Edits to a minibinder against cysteine desulfuration protein SufE

The target is cysteine desulfuration protein SufE from Lachnospiraceae.

Target sequence: MDPMSMAEVEDDIKNDIAELKEEISQYTFLVECGADLPEYPDRYRKNKYLIPECQVRTWVYAEWKNSRLYIRADSESLPVRGALSFLLEIYQDRSVQEIAEYSCTLLQFEPFTKHYTKEQLDGLKKVLGQFKSFRAENQGSSR

Starting binder sequence: RRRRKGKGFSSEFLEDFKQLLRSIDRGDLDEVKELFSYFAPNFSDEQVEFILEIISEYVKVRRR

Backbone model:
């Protein structure tokens, strides 16, 4: 399969959510998508990878591998795992230029955001900010 | 284009789970108790904890 662009991946995510007209169906879909999140390595389950805005523990590890972003994430909140799976799907294995040129709008998409608290959305904004600002000089200290 | 799919839960579980969430939205405590009593014998302790955790998150979001 040819790789989809970041925008195409995000559009597919938005369409998948919006096609579910009932809010409960949308919420259930978010929980279900959390199962797609890759396993989070135990060696990165450390306080320095916690996202401080999240009340429920949420970890993000990122590094630069083969000139592309490598990300793992986990959360003790099942709906937040769903959100992380979407962000990883958009950003995994992207080049510095792709990341720098892309502006994710999922956190302004009401059919998605209405299922999260302000604290959860603030945490997700922090995660996106880390991906956007990630540089080689940040390797080994990524959050 | 490849469509995104959630996985890890059966269709029967997801439909039962949606019914439970709908009864919570209606505030129908008797229905919530009845649905839980119907489903609980079919679930392990881990599955029950999972359901309770999701309900807690759902209520927090829906009643903010």
């Amino acid at each position: 399969m040819d790789p989809m662009s970041m925008a195409e991946v995000e559009d597919d995510i938005k369409n998948d959510i919006a096609e579910l007209k009932e809010e409960i169906s949308q919420y259930t879909f978010l929980v279900e998508c959390g199962a797609d999140l890759p396993e989070y390595p135990d060696r990165y389950r450390k306080n320095k990878y916690l996202i401080p805005e999240c009340q429920v523990r949420t970890w993000v590890y990122a590094e630069w591998k083969n000139s592309r972003l490598y990300i793992r994430a986990d959360s003790e909140s099942l709906p937040v795992r769903g959100a992380l799976s979407f962000l990883l799907e958009i950003y995994q294995d992207r080049s510095v230029q792709e990341i720098a040129e892309y502006s994710c709008t999922l956190l302004q998409f009401e059919p998605f955001t209405k299922h999260y608290t302000k604290e959860q959305l603030d945490g997700l904004k922090k995660v996106l900010g880390q991906f956007k600002s990630f540089r080689a000089e940040n390797q080994g200290s990524s959050r | 284009r490849r469509r995104r799919k959630g996985k890890g839960f059966s269709s029967e579980f997801l439909e039962d789970f949606k019914q439970l969430l709908r009864s919570i939205d209606r505030g129908d405590l008797d229905e919530v108790k009845e649905l839980f009593s119907y489903f609980a014998p079919n679930f392990s302790d881990e599955q029950v904890e999972f359901i309770l955790e999701i309900i807690s998150e759902y209520v927090k979001v829906r009643r903010r």

All structures and binding effects described here are computed predictions, not measurements.

1. What does F50→L, in the binder's third helix, do to the starting design? Result: The predicted effect is large and positive. The starting design cannot be placed reliably on the target, whereas the mutant settles with L50 against target L78. The smaller aliphatic side chain may fit this hydrophobic spot better, though there are no earlier contacts to compare. This mutant becomes the reference, the best design so far, on which further edits are made and judged.

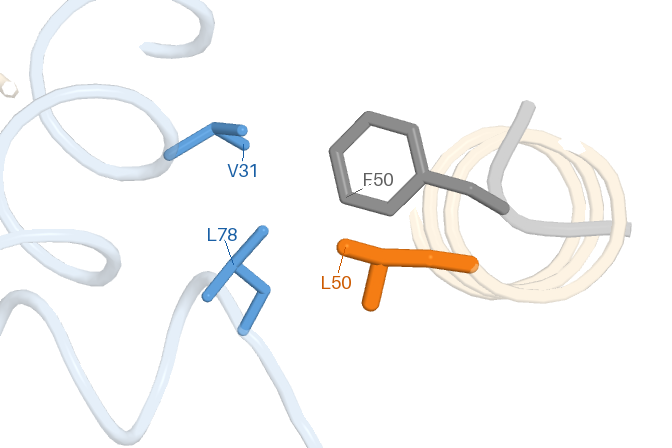
F50→L near target V31 and L78, with the old side chain in gray, the new one in orange and target residues in blue. Each close-up shows one of several predicted models, with close polar atoms joined by dashes; some don't hold up in repeat predictions, and the text doesn't count them.

2. How does the charge reversal E53→K, in the same helix, fare? Result: It has a strongly negative predicted effect. Binder E53 only grazes target E76, and with lysine the binder no longer has a dependable position. A positive charge might seem suited to a neighboring glutamate, so the contacts do not explain the loss. The reference stays.

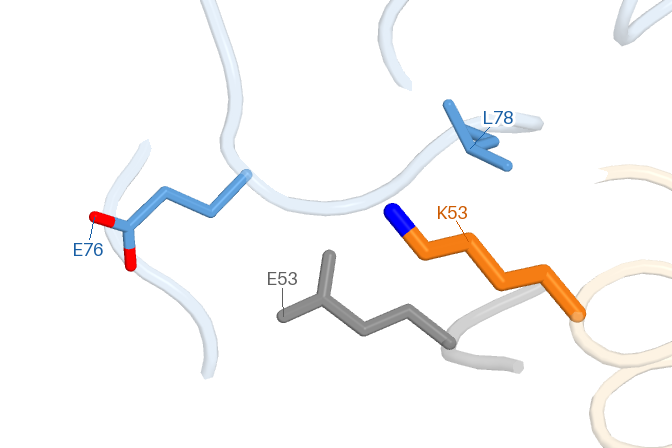
E53→K beside target E76 and L78.

3. What follows from G6→N/E53→Y/R62→H? Result: The predicted effect is positive. Near the end of the third helix, R62 has no lasting partner, while H62 lies against target E23 and H115 and hydrogen bonds to both. Y53 brushes target V56, E76 and S77. In the binder's opening loop, N6 rests on target E32 in place of glycine's backbone hydrogen bond, and R3 and R4 lose salt bridges to target E19 and D12, respectively. The histidine's polar contacts are a plausible source of the gain, but no edit is tested alone. All three are carried forward.

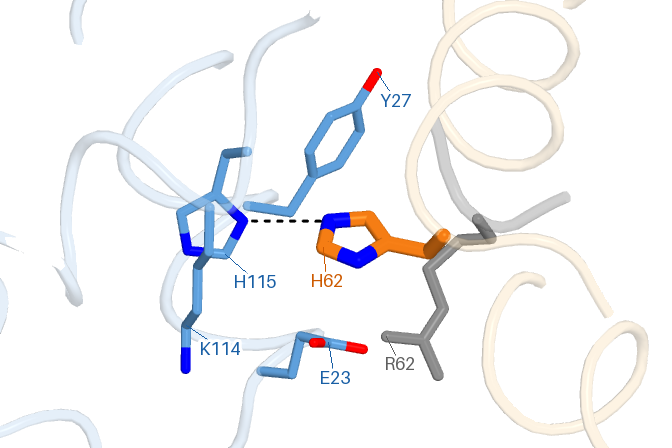
R62→H among target E23, Y27, K114 and H115.

4. Does R1→M/I54→A change predicted binding? Result: Yes, the predicted effect is strongly positive. In the third helix, I54 presses against target Y27, V31 and L78; alanine keeps the L78 contact and the backbone hydrogen bond to Y27. Binder F17 now reaches target Y27 and V31, and L50 reaches target E76, although E57 no longer leans on target S77. Binder residue 1 merely trades faint contact with target D12 and D16 for faint contact with E89. Alanine may make room for the first helix to close in, but the two edits are not separated. Both enter the reference.

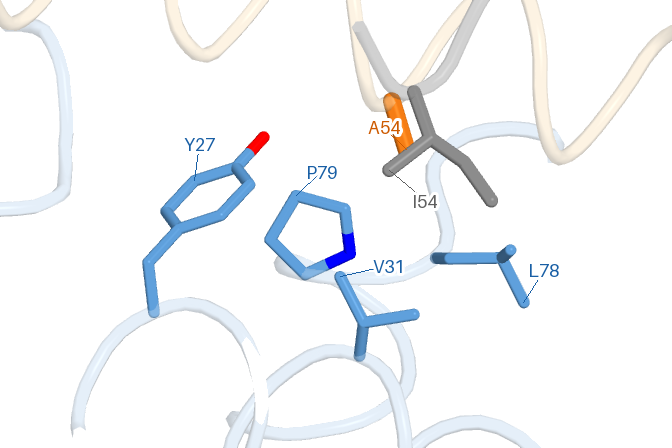
I54→A with target Y27, V31, L78 and P79.

5. What happens with R22→K in the first helix? Result: The predicted effect is neutral. Binder R22 forms a salt bridge with target E22 and lies against target I24. Lysine keeps only the I24 contact, which suggests that the salt bridge is dispensable. The reference retains arginine.

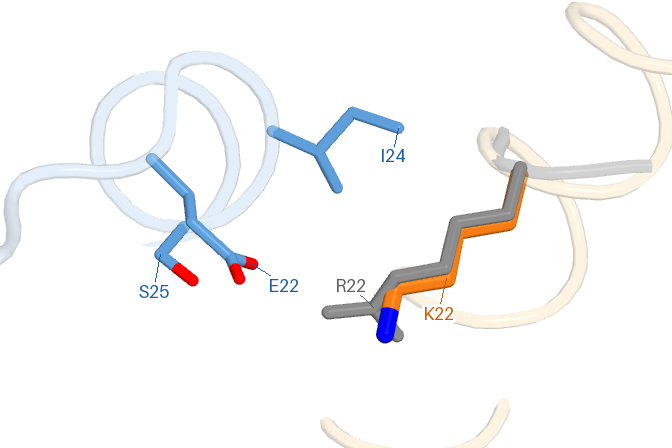
R22→K next to target E22, I24 and S25.

6. What about R22→Y at the same position? Result: Here the predicted effect is negative. Tyrosine replaces the salt bridge to target E22 with a hydrogen bond and rests against both E22 and I24. Since lysine loses that bridge without penalty, the cause may be the rigid ring or the missing charge, but the contacts do not settle it. The edit is dropped.

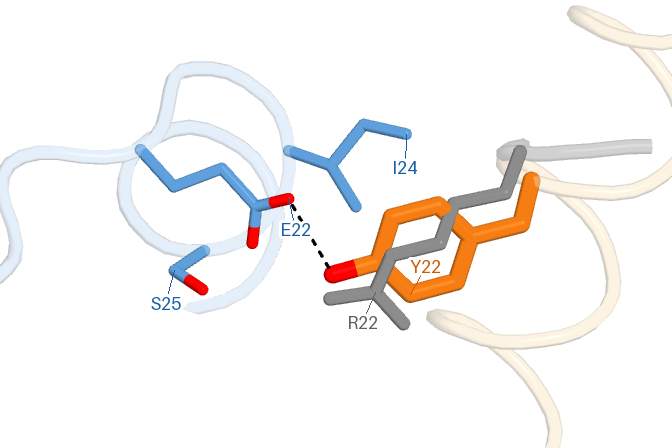
R22→Y next to target E22, I24 and S25.

7. How does L14→R/L50→Y compare with the reference? Result: The pair has a negative predicted effect. In the first helix, R14 keeps leucine's contacts with target T28 and E32 and adds a salt bridge to E32. Y50, like L50, touches target E76 and L78. Elsewhere, binder F13 gains contact with target V31 and E32, while F9 leaves target V31 and L21 leaves target Y27. The new salt bridge may not repay this shift in hydrophobic packing, though neither edit can be blamed alone. Neither is kept.

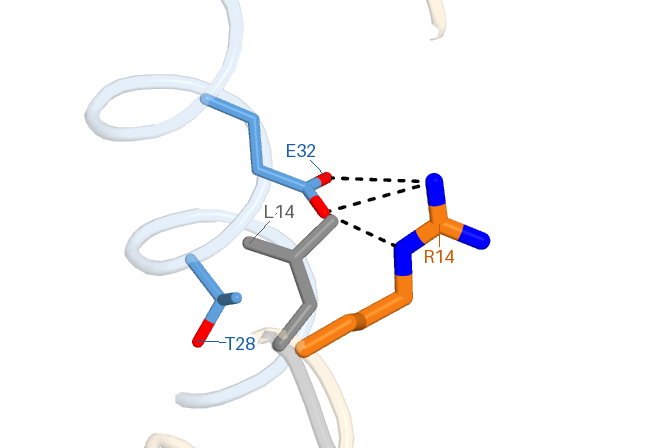
L14→R facing target T28 and E32.

8. What does the combination R22→Y/L50→Y give? Result: Its predicted effect is about neutral. Y22 again swaps the salt bridge to target E22 for a hydrogen bond, and Y50 preserves the contacts with target E76 and L78. Because R22→Y alone is unfavorable, Y50 appears to offset it, in a way the contacts do not reveal. Position 50 can evidently hold an aromatic ring in this setting. The reference is unchanged.

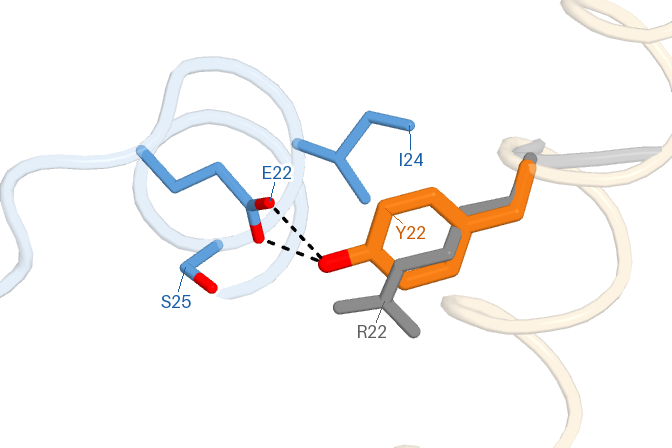
R22→Y in the double mutant, with target E22, I24 and S25.

9. What is the outcome of R4→L/F9→L/R22→Y? Result: The predicted effect is large and negative. From the binder's opening loop, F9 spans target V31, A35 and L78, whereas leucine reaches only A35. Residue 4 has no persistent partner in either form, and Y22 behaves as before. Binder K18 gains a hydrogen bond to target S25, but L21, Y53 and E57 lose their respective packing with target Y27, S77 and P79. Poorer coverage of the hydrophobic patch under F9 probably contributes, although the other edits may share the cost. All are discarded.

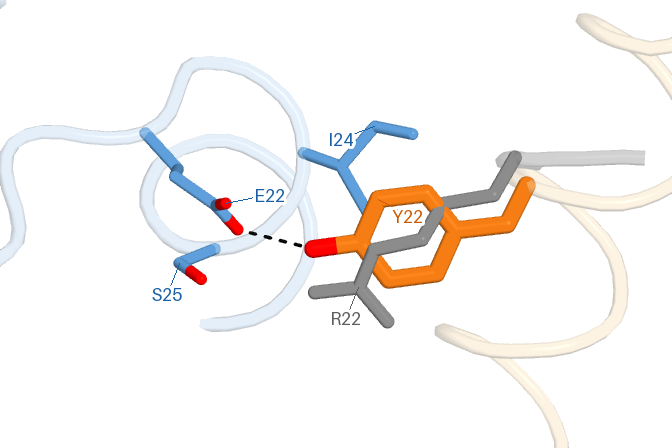
R22→Y in the triple mutant, with target E22, I24 and S25.

10. How does the first helix respond to K18→I? Result: A strongly negative effect is predicted. K18 lies along target I24 and T28, while isoleucine touches T28 and E32 in a shifted pose. Binder F9, L14 and F17 lose target V31, T28 and Y27, respectively, and new contacts from F9 to target R81, F17 to target L78 and D25 to target I24 do not compensate. Lysine's long, flexible chain may provide a reach toward I24 that a short, branched one lacks. K18 stays.

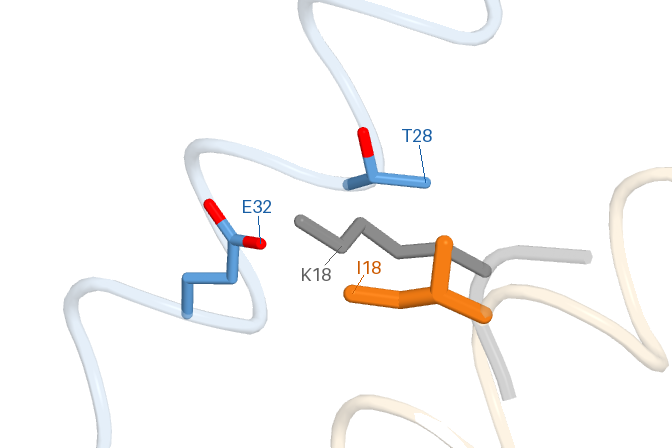
K18→I with target T28 and E32, the old binder laid onto the new pose.

11. What comes of F9→S/L14→T? Result: The predicted effect is strongly negative. In the reference, F9 covers target V31, A35 and L78, and L14 sits against target T28 and E32. The mutant has no reliably modelled placement. Both edits put small polar groups where larger nonpolar ones meet the target, which probably removes needed packing, though their shares are unknown. The reference stands.

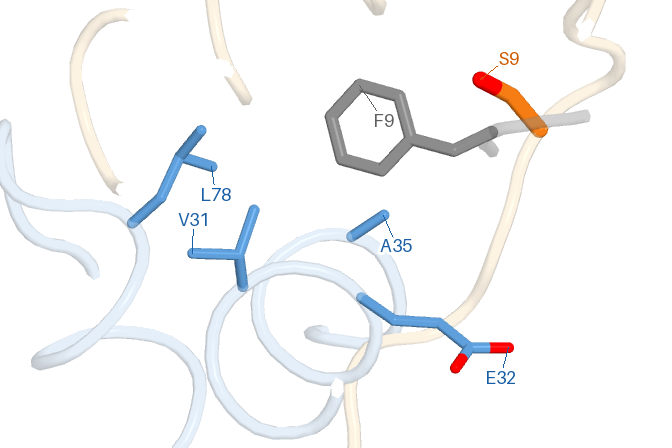
F9→S near target V31, E32, A35 and L78, the mutant laid onto the reference pose.

12. What does Y53→K do in the third helix? Result: Essentially no effect is predicted. Tyrosine rests on target V56 and S77, while lysine only skims target E76, so the ring's contacts appear to add little. Lysine here is very costly in mutant 2, and the edits adopted since may make the interface more tolerant. Y53 is retained.

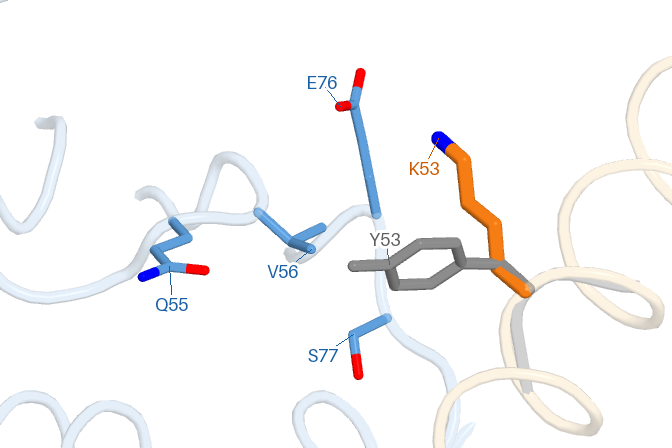
Y53→K with target Q55, V56, E76 and S77.

13. How does F9→M/Y58→K turn out? Result: The predicted effect is negative, by a wide margin. Along with the F9 ring over target V31, A35 and L78, the mutant gives up Y58, a third-helix residue that lies against target I24 and Y27 and shares a backbone hydrogen bond with Y27. No trustworthy pose remains. Flexible methionine and charged lysine may be poor substitutes for rings on these largely nonpolar surfaces, but either edit could dominate. Both are set aside.

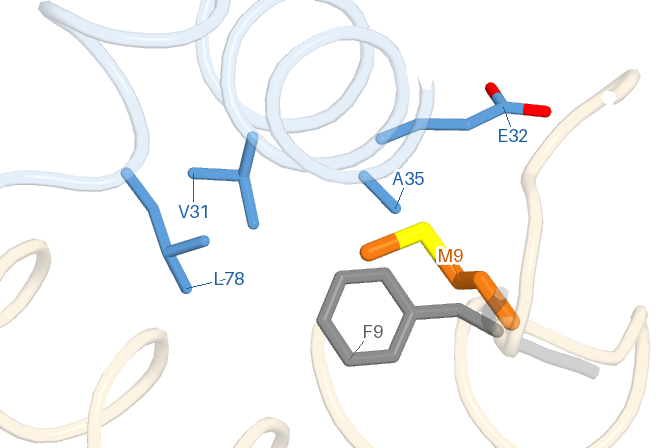
F9→M near target V31, E32, A35 and L78, the mutant laid onto the reference pose.

14. Does Y53→N/R63→Y alter predicted binding? Result: The predicted effect is roughly neutral. Asparagine exchanges tyrosine's contacts with target V56 and S77 for a glancing one with E76, and residue 63, in the binder's tail, holds no regular contact before or after. Binder E57 gains packing with target S77, while H62 loses its packing with target E23 and H115. Position 53 again looks tolerant in this background. Neither edit is adopted.

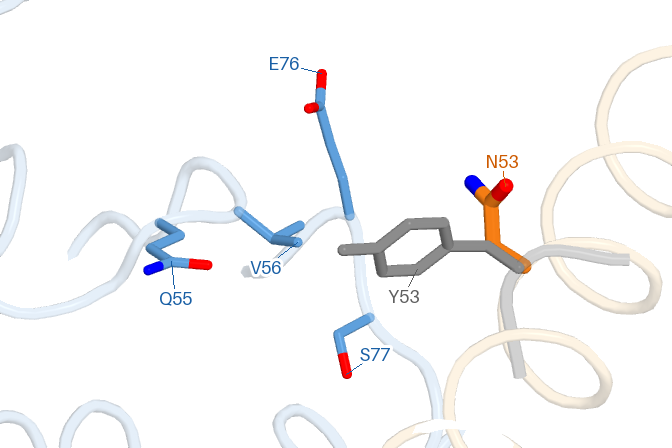
Y53→N with target Q55, V56, E76 and S77.

15. What is the effect of R3→E/K18→M? Result: It is predicted to be strongly negative. In the opening loop, R3 forms a salt bridge with target E89, whereas glutamate finds no stable partner, plausibly because like charges repel. Binder R4 takes over the bridge and contacts target C33 and F86. M18 keeps target T28 but loses I24, and F9 slips off target V31. Both losses also occur with K18→I, which casts suspicion on position 18 without clearing the charge reversal. The reference is kept.

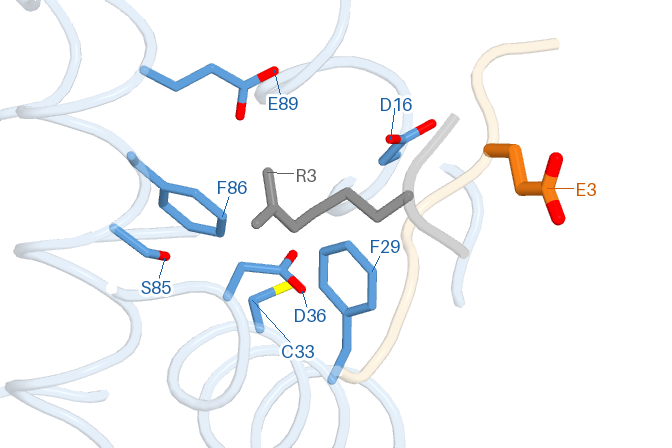
R3→E with target residues including D16, C33, D36, F86 and E89.

16. Where does A54→T/Y58→F, both in the third helix, lead? Result: The predicted effect is large and negative. F58 keeps tyrosine's contacts with target I24 and Y27, and T54 keeps alanine's while also pressing on target Y27. Binder E57 gains packing with target S77, but L21, R22 and L50 part from target Y27, I24 and E76, respectively. Threonine, branched like the original isoleucine, may hold the binder away from the target, although a role for the lost tyrosine hydroxyl cannot be excluded. Neither edit is carried forward.

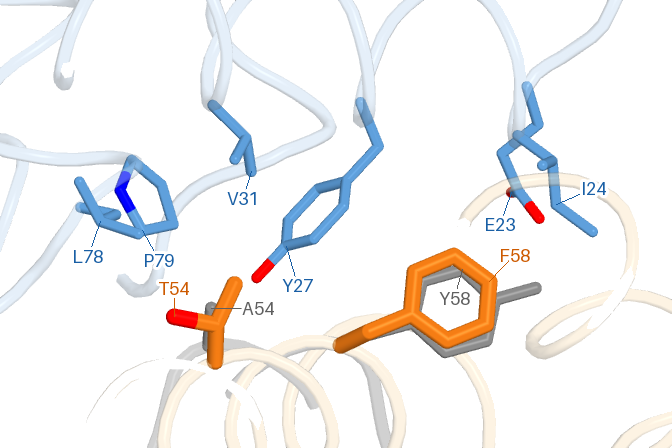
A54→T/Y58→F with target E23, I24, Y27, V31, L78 and P79.

The best design overall is mutant 4, which carries R1→M/G6→N/F50→L/E53→Y/I54→A/R62→H. Its interface is modelled with confidence, and the predicted effect relative to the start is strongly positive.

Final binder sequence: MRRRKNKGFSSEFLEDFKQLLRSIDRGDLDEVKELFSYFAPNFSDEQVELILYAISEYVKVHRR

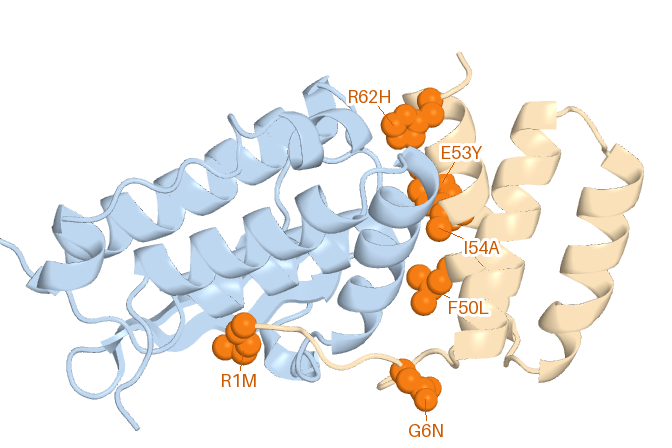
The whole final complex, with the target in pale blue, the binder in pale orange and side chains that differ from the start as orange spheres.

The predictions favor a binder that covers the largely nonpolar surface formed by target I24, Y27, T28, V31, A35 and L78. On the binder, this means phenylalanine at 9, substantial hydrophobic side chains at 14, 17 and 21, lysine at 18 and tyrosine at 58, with leucine at 50 and a small alanine at 54. Of these, only positions 18 and 50 are tested by single edits; the rest are inferred from combined edits or contacts.

Around that core, the favored design pairs binder R3 with target E89, H62 with target E23 and H115, E57 with target S77 and Q120, and K60 with target Q55, while V61 rests against target H115 and Y116. In this design, position 22 accepts arginine or lysine, and position 53 tolerates several side chains. The predictions argue against isoleucine at 18 or tyrosine alone at 22 and, on the evidence of combined edits, against removing the ring at 9, making 14 polar, putting an acid at 3 or methionine at 18, branching at 54 or replacing Y58. They do not reward an added salt bridge or contact when the core packing is disturbed along with it.